Designing a nanobody against a Sulfurospirillum response regulator

The target is a Sulfurospirillum response regulator, with a CheY-like receiver domain and a winged-helix DNA-binding domain. The site is a largely helical patch of the receiver domain, with hydrophobic side chains in the middle and charged ones at the edge.

Target sequence: MLDLGVMSCCNRYTVLCVDDEKEFLDYLSAILKLYFLEVYAVLSVKEAYEIIEDHPIDLIITDVYMPKINGIDFIQKIRSERSAISVIFLTACFEKDFLHAAIPLGLDAYLTKPVTLEKLFATLRRSIEIMENRSSKTYALKGGVSFDLIDEVVYTTASRKIIDLTPKELALLSLLVKNQHLILSKSVIEEYLWEFESIANSSVKTLIKKLRTKIGESAIVTHSTIGYSIVLEEKAS

Starting nanobody: EVQLVESGGGLVQAGGSLRLSCVASGITIEDNVMAWYRQPPGNERDWVATIYYDRTAYADSVKGRFTVSRDNAKNTLYLQMNSLEPEDTATYYCWDFNNPIWGQGTLVTVSS

Co-folded model of the target and the binder:
Amino acid sequence: MLDLGVMSCCNRYTVLCVDDEKEFLDYLSAILKLYFLEVYAVLSVKEAYEIIEDHPIDLIITDVYMPKINGIDFIQKIRSERSAISVIFLTACFEKDFLHAAIPLGLDAYLTKPVTLEKLFATLRRSIEIMENRSSKTYALKGGVSFDLIDEVVYTTASRKIIDLTPKELALLSLLVKNQHLILSKSVIEEYLWEFESIANSSVKTLIKKLRTKIGESAIVTHSTIGYSIVLEEKAS
Amino acid sequence: EVQLVESGGGLVQAGGSLRLSCVASGITIEDNVMAWYRQPPGNERDWVATIYYDRTAYADSVKGRFTVSRDNAKNTLYLQMNSLEPEDTATYYCWDFNNPIWGQGTLVTVSS
Repeated sequence: MLDLGVMSCCNRYTVLCVDDEKEFLDYLSAILKLYFLEVYAVLSVKEAYEIIEDHPIDLIITDVYMPKINGIDFIQKIRSERSAISVIFLTACFEKDFLHAAIPLGLDAYLTKPVTLEKLFATLRRSIEIMENRSSKTYALKGGVSFDLIDEVVYTTASRKIIDLTPKELALLSLLVKNQHLILSKSVIEEYLWEFESIANSSVKTLIKKLRTKIGESAIVTHSTIGYSIVLEEKAS
Repeated sequence: EVQLVESGGGLVQAGGSLRLSCVASGITIEDNVMAWYRQPPGNERDWVATIYYDRTAYADSVKGRFTVSRDNAKNTLYLQMNSLEPEDTATYYCWDFNNPIWGQGTLVTVSS
């Protein structure tokens, strides 16, 4: 059995497994519970939605072929609500129709049936590496929003719904996060964001207001006459 | 050539304890993901506990009462069962995720 050193990071993550075969869910649970903080295993998409509503979920492992609602439709709905939850699909075989439907959904990986221990660990390692990369450059802002600095993605921390920012809003947020220990003056922000346009019609105050309406009022502090700073959530131990 | 032989089952009163053993041959359990399952009379086989190196995991129904362990020198997997309840009555099997084969199992009967 391969040493899966990156799997030691799983104790911070919660996984939801969705499959209509109880024996297979038991197989996954028996292994995943060695590593993950919490493992939820459900037999239907309906139950999966209930878990997602009640608990923060970091990773979904879902079967493609299920009665009533298939796994592709399930994840399409999750993504239509602008969720960025990590996803691994289980598929019986490679089909052109599967790949065509799955690639736009932004899956982390797929796992072909029959599932062997080696395939499972290899697939999990890939997904965990992606999540760890994201986490090491992901900043939890005060007020329940997270920012992935590498991919420039902003999302609600609990439900992982994507929040659309304009390029200027992203640039402002990135600047504040990169300088999280500083108070950035209006002139510094202007110079960085409008380097070529010293007489731009936009103002820092307006851009800050727009950003606050999207990521919450508590994430950015105004220091009267001085400037602005980002406020991050305190990390648990 | 892989063989798993379970033993240590028997009749025990509710609240009692038993230790099950599973002797492996044809494999070295130290490097494998090993588990205990149980099959209650007339029901499906259920997962009980898993061990891999220093990591263990348990089904909610047995957490705090059962302990999985191993002795690598004897190539033997153990299940220590404490505070037994009638619902624990089942045939208990050890399982090797790396070489999936079932043994004969060992019957545990917990009387009320």

All the structures and outcomes here come from computer models, and none has been checked by experiment. Residues are numbered sequentially along each chain, without an antibody numbering scheme.

At the start, the binder's CDR1 rests Val33 on target Leu117, and its CDR3 lays Phe97 across target Tyr27, Ala30 and Ile31. In CDR2, Thr50 and Arg55 hydrogen-bond to the backbone of target Ala30 and Leu34, respectively, while Ala57 sits against target Lys33 and Leu34. From the framework, Trp47 covers target Ala30 and Lys33, and Asp46 forms a salt bridge with target Lys22, though it also lies near the like-charged target Asp26.

Every swap is made in the binder, and each mutant is compared with the parent, meaning the best design so far.

The first mutant changes isoleucine 51 to serine and alanine 57 to isoleucine, both in CDR2. It comes out far behind in the prediction. Ile51 only grazes target Leu34, whereas Ala57 lies directly against that helix, and the mutant has no reliable docked position. A branched side chain may crowd position 57, or serine may weaken the nanobody's own packing.

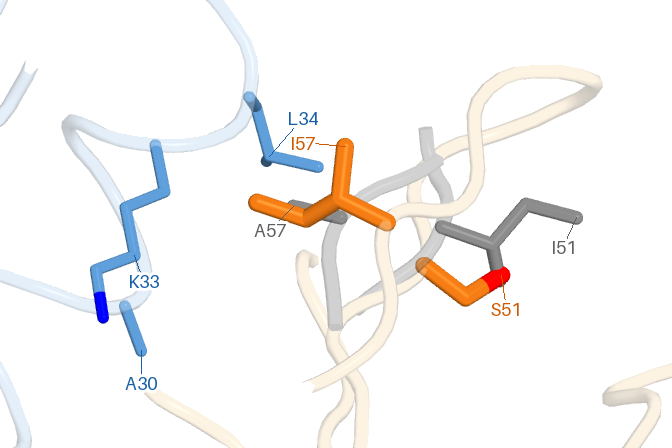
Alanine 57 to isoleucine and isoleucine 51 to serine near target Ala30, Lys33 and Leu34, with old side chains gray, new ones orange and target residues blue. Dashes in these pictures mark polar contacts in a single prediction; only those that persist from model to model count as bonds in the text.

Swapping threonine 50 to tyrosine in CDR2 and asparagine 98 to phenylalanine in CDR3 puts the mutant far behind. The model cannot place it with confidence. Asn98 hardly reaches target Leu117, but Thr50 fits against target Ala30 and Leu34 and donates a backbone hydrogen bond. Tyrosine's hydroxyl sits at the end of a ring, probably too far out to do that job.

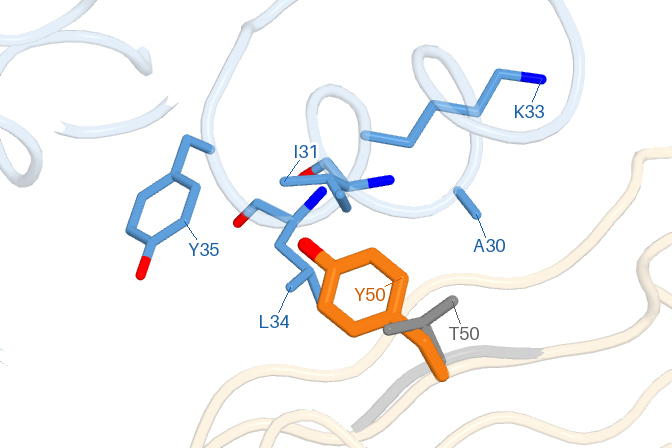
Threonine 50 to tyrosine, overlaid on the parent's pose, with target Ala30, Ile31, Lys33, Leu34 and Tyr35.

With valine 33 to leucine and arginine 55 to tyrosine, the prediction falls far behind the parent. No convincing complex forms. Leucine enlarges the side chain facing target Leu117, while tyrosine puts a stiff ring where a flexible arginine reaches target Leu34 and Tyr35. This mutant alone cannot tell us which matters.

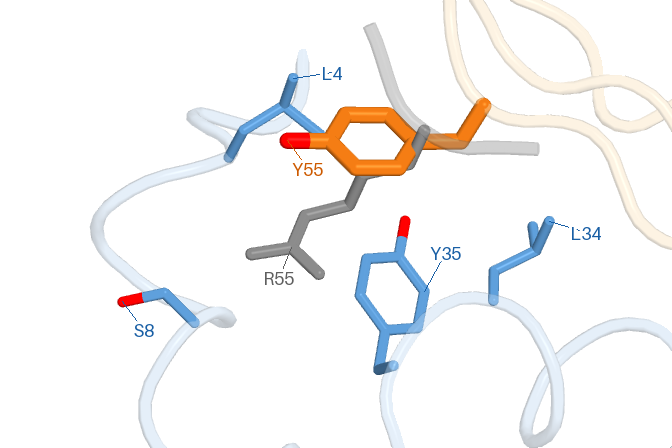
Arginine 55 to tyrosine near target Leu4, Ser8, Leu34 and Tyr35.

Next come methionine 34 to leucine in CDR1 and arginine 55 to lysine. This mutant comes out ahead and becomes the parent. Binder position 34 makes no lasting target contact in either form. Lys55 gives up arginine's contacts with target Leu34, including the hydrogen bond, but stays against Tyr35. Elsewhere, the binder's Tyr52 now bonds to the backbone of target Leu2 and lies against Asp3, and its Phe97 reaches target Leu117. The slimmer lysine may let the loops settle differently, although an internal effect of the leucine is also possible.

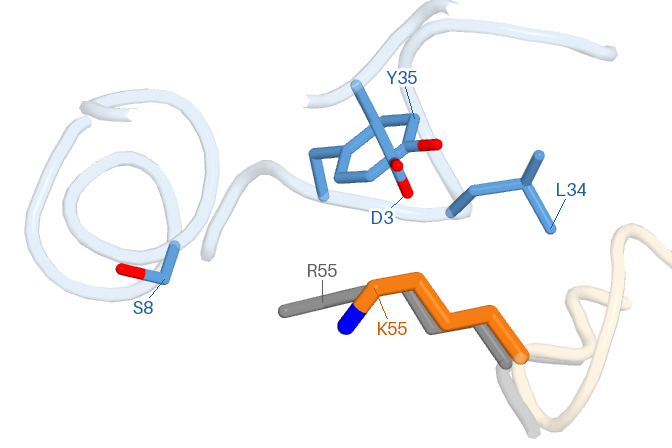
Arginine 55 to lysine near target Asp3, Ser8, Leu34 and Tyr35.

Changing tyrosine 52 to methionine and threonine 56 to valine in CDR2 leaves the mutant far behind. Its placement is uncertain. Thr56 only brushes target Leu34, so Tyr52 is the likelier explanation: methionine has neither its ring nor its hydroxyl to offer target Leu2 and Asp3.

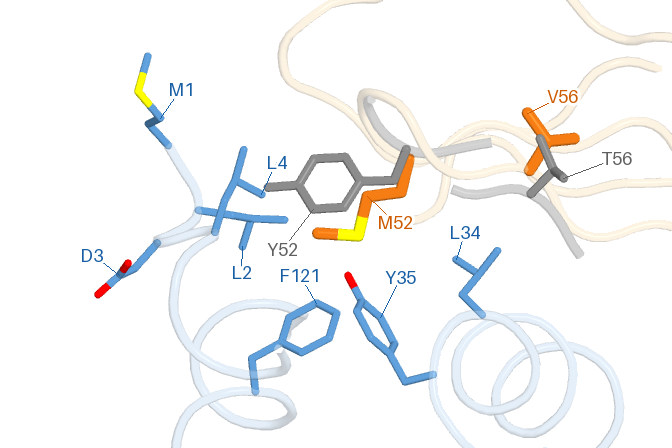
Tyrosine 52 to methionine and threonine 56 to valine, with target residues including Leu2, Asp3, Leu34 and Tyr35.

A mutant carrying valine 33 to phenylalanine and tyrosine 52 to arginine lands far behind in the prediction. It finds no dependable binding position. Arginine might seem a good partner for target Asp3, but it cannot copy the shape of the tyrosine beside Leu2. Phenylalanine may also be too bulky against target Leu117.

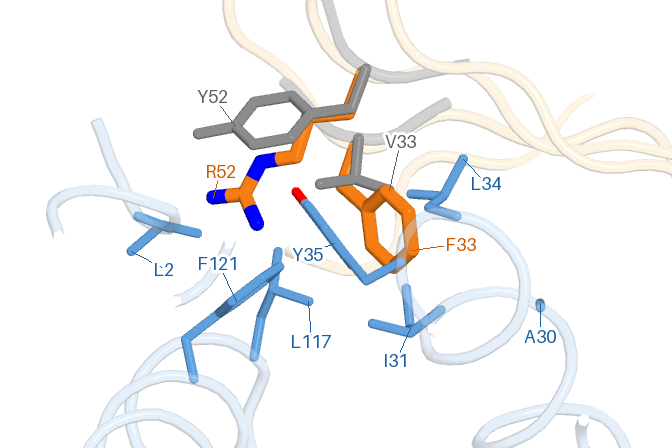
Tyrosine 52 to arginine and valine 33 to phenylalanine, overlaid on the parent's pose, with target residues including Leu2, Ile31, Leu117 and Phe121.

Tyrosine 58 to leucine in CDR2, paired with asparagine 98 to aspartate, comes out far behind. Position 58 has no persistent target contact before or after, and position 98 still just skims target Leu117. Only the packing of binder Tyr52 on target Asp3 is lost, so the contacts do little to explain so large a drop.

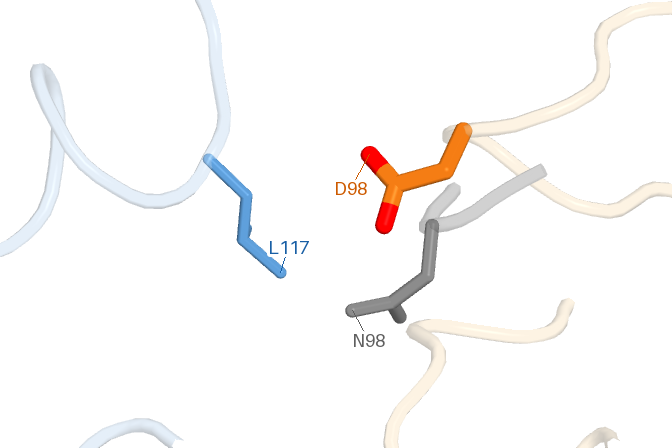
Asparagine 98 to aspartate beside target Leu117.

When threonine 50 to tyrosine is combined with phenylalanine 97 to valine, the mutant finishes far behind. The model gives no trustworthy complex. Both swaps disturb the center of the interface: one removes the threonine bonded to target Ala30, and the other shrinks a side chain spanning target Tyr27, Ala30, Ile31 and Leu117.

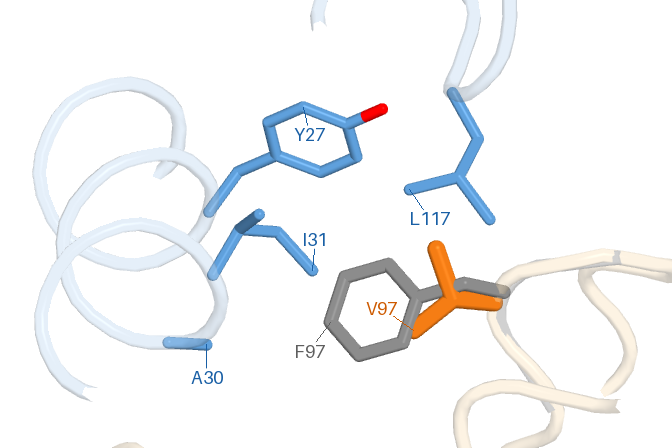
Phenylalanine 97 to valine, overlaid on the parent's pose, with target Tyr27, Ala30, Ile31 and Leu117.

The prediction puts tyrosine 52 to tryptophan with phenylalanine 97 to leucine far behind the parent. Docking is again unresolved. Tryptophan stays aromatic but lacks the hydroxyl to offer target Leu2, and leucine stays hydrophobic but lacks the flat face that covers target Tyr27 and Ile31. Keeping the chemical class appears insufficient for at least one of them.

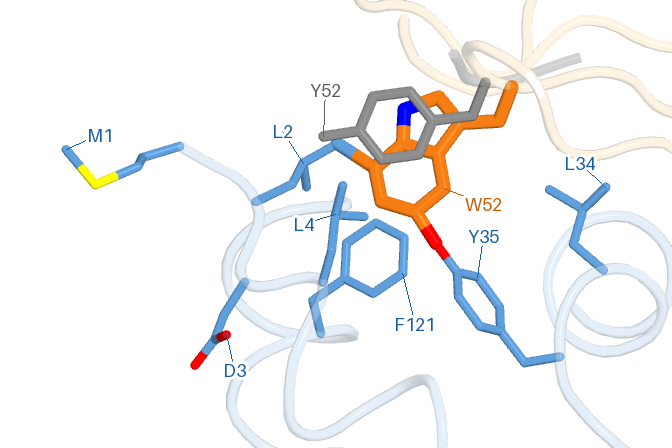
Tyrosine 52 to tryptophan, with target residues including Met1, Leu2, Asp3 and Tyr35.

Alanine 57 to serine and phenylalanine 97 to isoleucine together come out far behind. Ser57 trades packing on target Lys33 for a hydrogen bond to its backbone, and binder Tyr37 gains a backbone bond and packing at target Asp26. However, Ile97 keeps only target Tyr27 and Ile31, letting go of Ala30 and Leu117. Binder Trp47 also loses target Ala30, and binder Tyr52 loses target Leu2 and Asp3. The new hydrogen bonds apparently cannot make up for these losses.

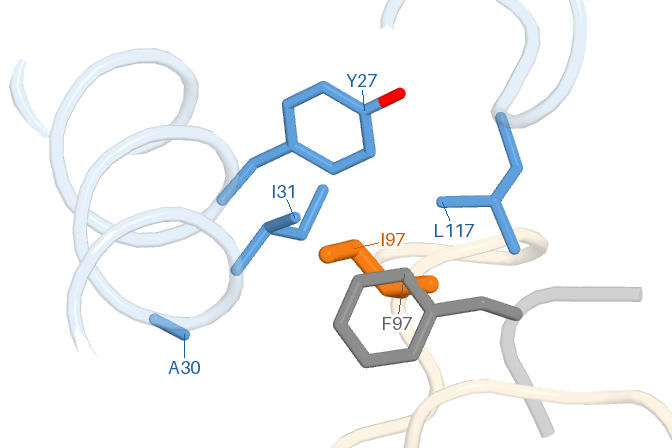
Phenylalanine 97 to isoleucine among target Tyr27, Ala30, Ile31 and Leu117.

Valine 33 to leucine returns, now with threonine 56 to isoleucine, and the mutant comes out ahead. Leu33 keeps target Leu117 and extends to Ile31, while position 56 remains only lightly in touch with target Leu34. Better hydrophobic filling is a plausible reason, and it suggests that Tyr55 was the trouble in the earlier Leu33 mutant. Both swaps pass into the new parent.

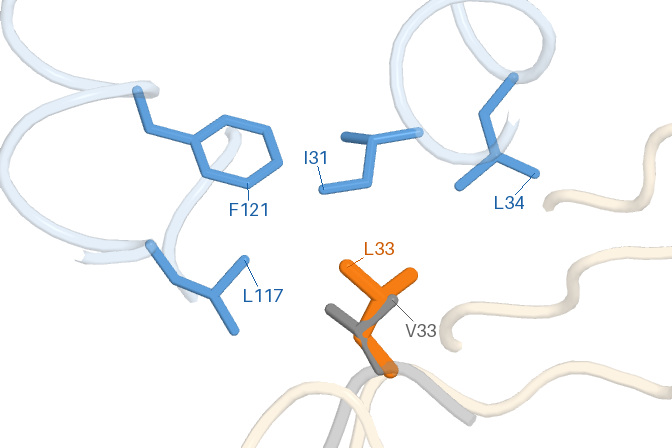
Valine 33 to leucine near target Ile31, Leu34, Leu117 and Phe121.

Taking leucine 33 to methionine and proline 100 to arginine in CDR3 moves the design ahead in the prediction. Long, unbranched Met33 retains target Ile31 and Leu117 and adds Leu34 and Phe121. Where proline had no stable contact, Arg100 lies along target Tyr27 and hydrogen-bonds both to it and to the backbone of Val115. Either swap could account for the gain, and both are carried forward.

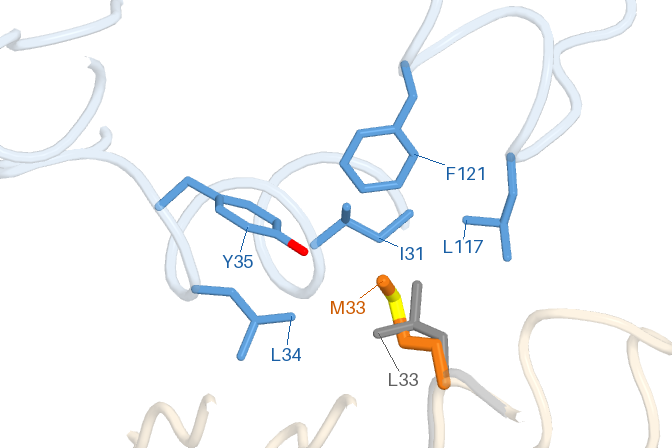
Leucine 33 to methionine among target Ile31, Leu34, Tyr35, Leu117 and Phe121.

The mutant with tyrosine 52 to threonine and asparagine 98 to serine falls far behind. It docks in a different arrangement. Instead of meeting target Leu2 and Asp3, Thr52 touches Ile31 and bonds to Tyr35. Ser98 leaves the edge of target Leu117 to bond to the Val115 backbone and rest on Thr116. These contacts belong to a shifted interface, so they cannot be counted as additions to the parent's.

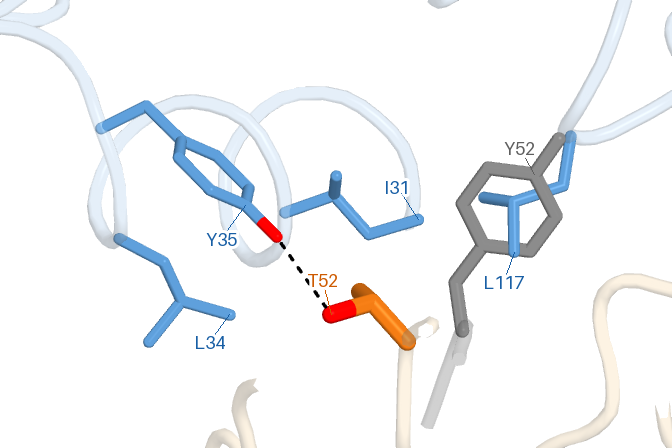
Tyrosine 52 to threonine, with the parent overlaid on the new pose, near target Ile31, Leu34, Tyr35 and Leu117.

Replacing neighboring CDR2 rings, tyrosine 52 to methionine and tyrosine 53 to methionine, sets the mutant far behind. In the parent, these tyrosines hold target Met1, Leu2 and Asp3. Met52 merely grazes target Leu34 and Tyr35, and Met53 scarcely reaches Leu4. The lost hold on the target's N-terminus probably explains the drop.

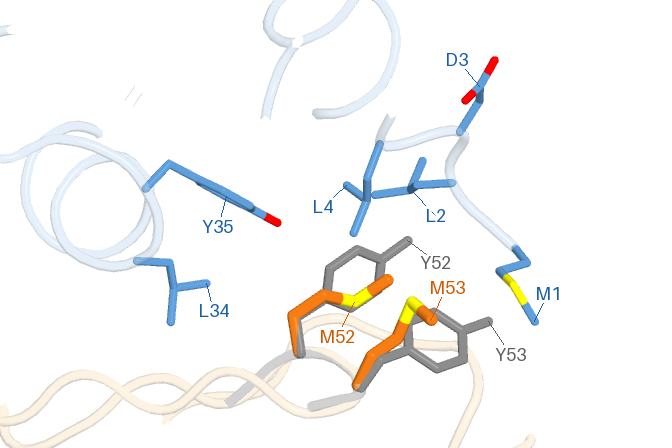
Tyrosines 52 and 53 to methionine, with target Met1, Leu2, Asp3, Leu4, Leu34 and Tyr35.

Tyrosine 53 to aspartate with arginine 100 to tryptophan comes out behind. Asp53 loses target Met1, a poor partner for a charged group, and binder Tyr52 slips off target Asp3. Trp100 still lies against target Tyr27 but makes neither of arginine's hydrogen bonds. Losses at either edge of the site could be responsible.

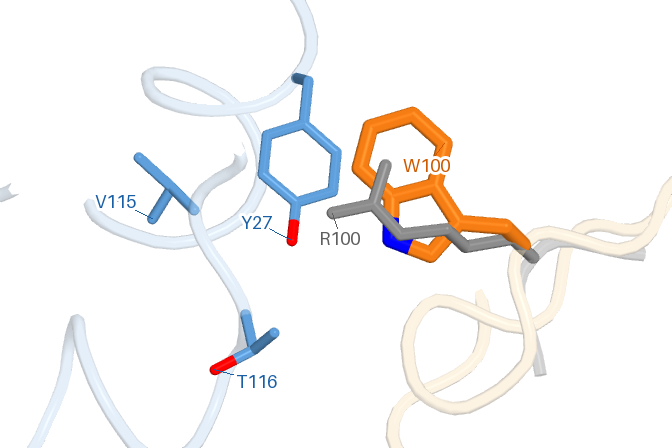
Arginine 100 to tryptophan near target Tyr27, Val115 and Thr116.

With phenylalanine 97 to tyrosine and arginine 100 to tyrosine, the mutant ends up behind the parent. Tyr97 keeps target Tyr27, Ile31 and Leu117 but loses Ala30, and binder Thr50 loses its bond to that same alanine. Tyr100 preserves the bond to the target's Val115 backbone but leaves Tyr27. The added hydroxyl at 97 may unsettle the hydrophobic center, though the loss of arginine could matter as much.

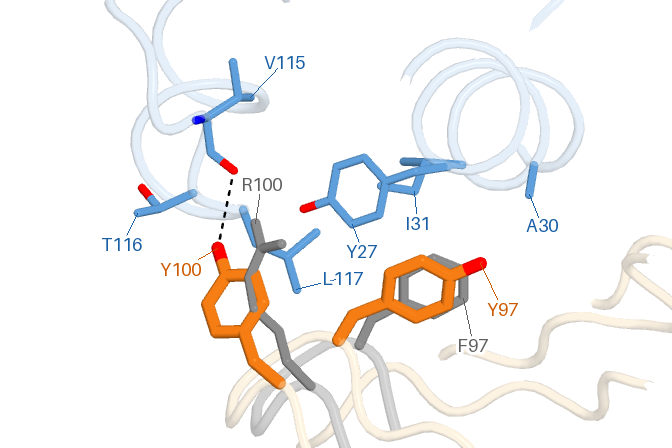
Phenylalanine 97 to tyrosine and arginine 100 to tyrosine, with target Tyr27, Ala30, Ile31, Val115, Thr116 and Leu117.

The best design overall carries Met33, Leu34, Lys55, Ile56 and Arg100. It comes out far ahead of the start in the prediction, with a confidently modelled interface in which framework Glu44 supplies the salt bridge to target Lys22.

Final nanobody: EVQLVESGGGLVQAGGSLRLSCVASGITIEDNMLAWYRQPPGNERDWVATIYYDKIAYADSVKGRFTVSRDNAKNTLYLQMNSLEPEDTATYYCWDFNNRIWGQGTLVTVSS

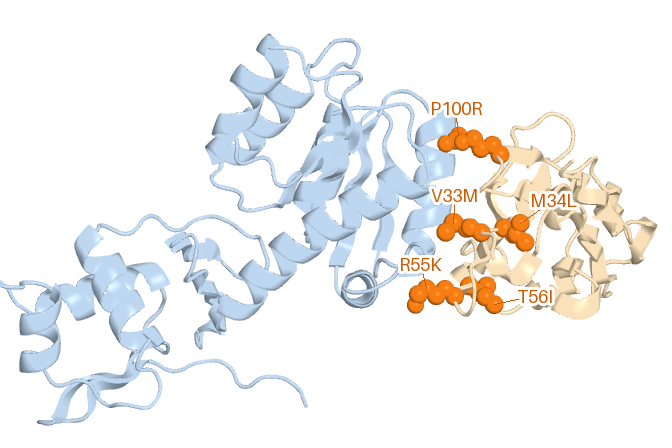
The final complex, with the target pale blue, the binder pale orange and side chains that differ from the start as orange spheres.

Because the swaps come in pairs, preferences at single positions remain inferences. The predictions favor a binder that covers the target's hydrophobic patch of Tyr27, Ala30, Ile31, Leu34, Leu117 and Phe121, using phenylalanine at 97 and a flexible, nonpolar methionine at 33. Along the target helix they favor small residues at 50 and 57, threonine for its backbone bond and alanine for its close fit, beside Trp47. At the edges they favor tyrosines at 52 and 53 against the target's N-terminus, lysine at 55 against target Tyr35, and arginine at 100 bridging target Tyr27 and Val115.

The predictions argue against rings at 50, 55 or 100, and against smaller or more polar side chains at 97. Every mutant that replaces binder Tyr52 or Asn98 also falls far behind, although the contacts do not explain a role for Asn98. Above all, they favor adding contacts while keeping the existing ones over trading central packing for new hydrogen bonds.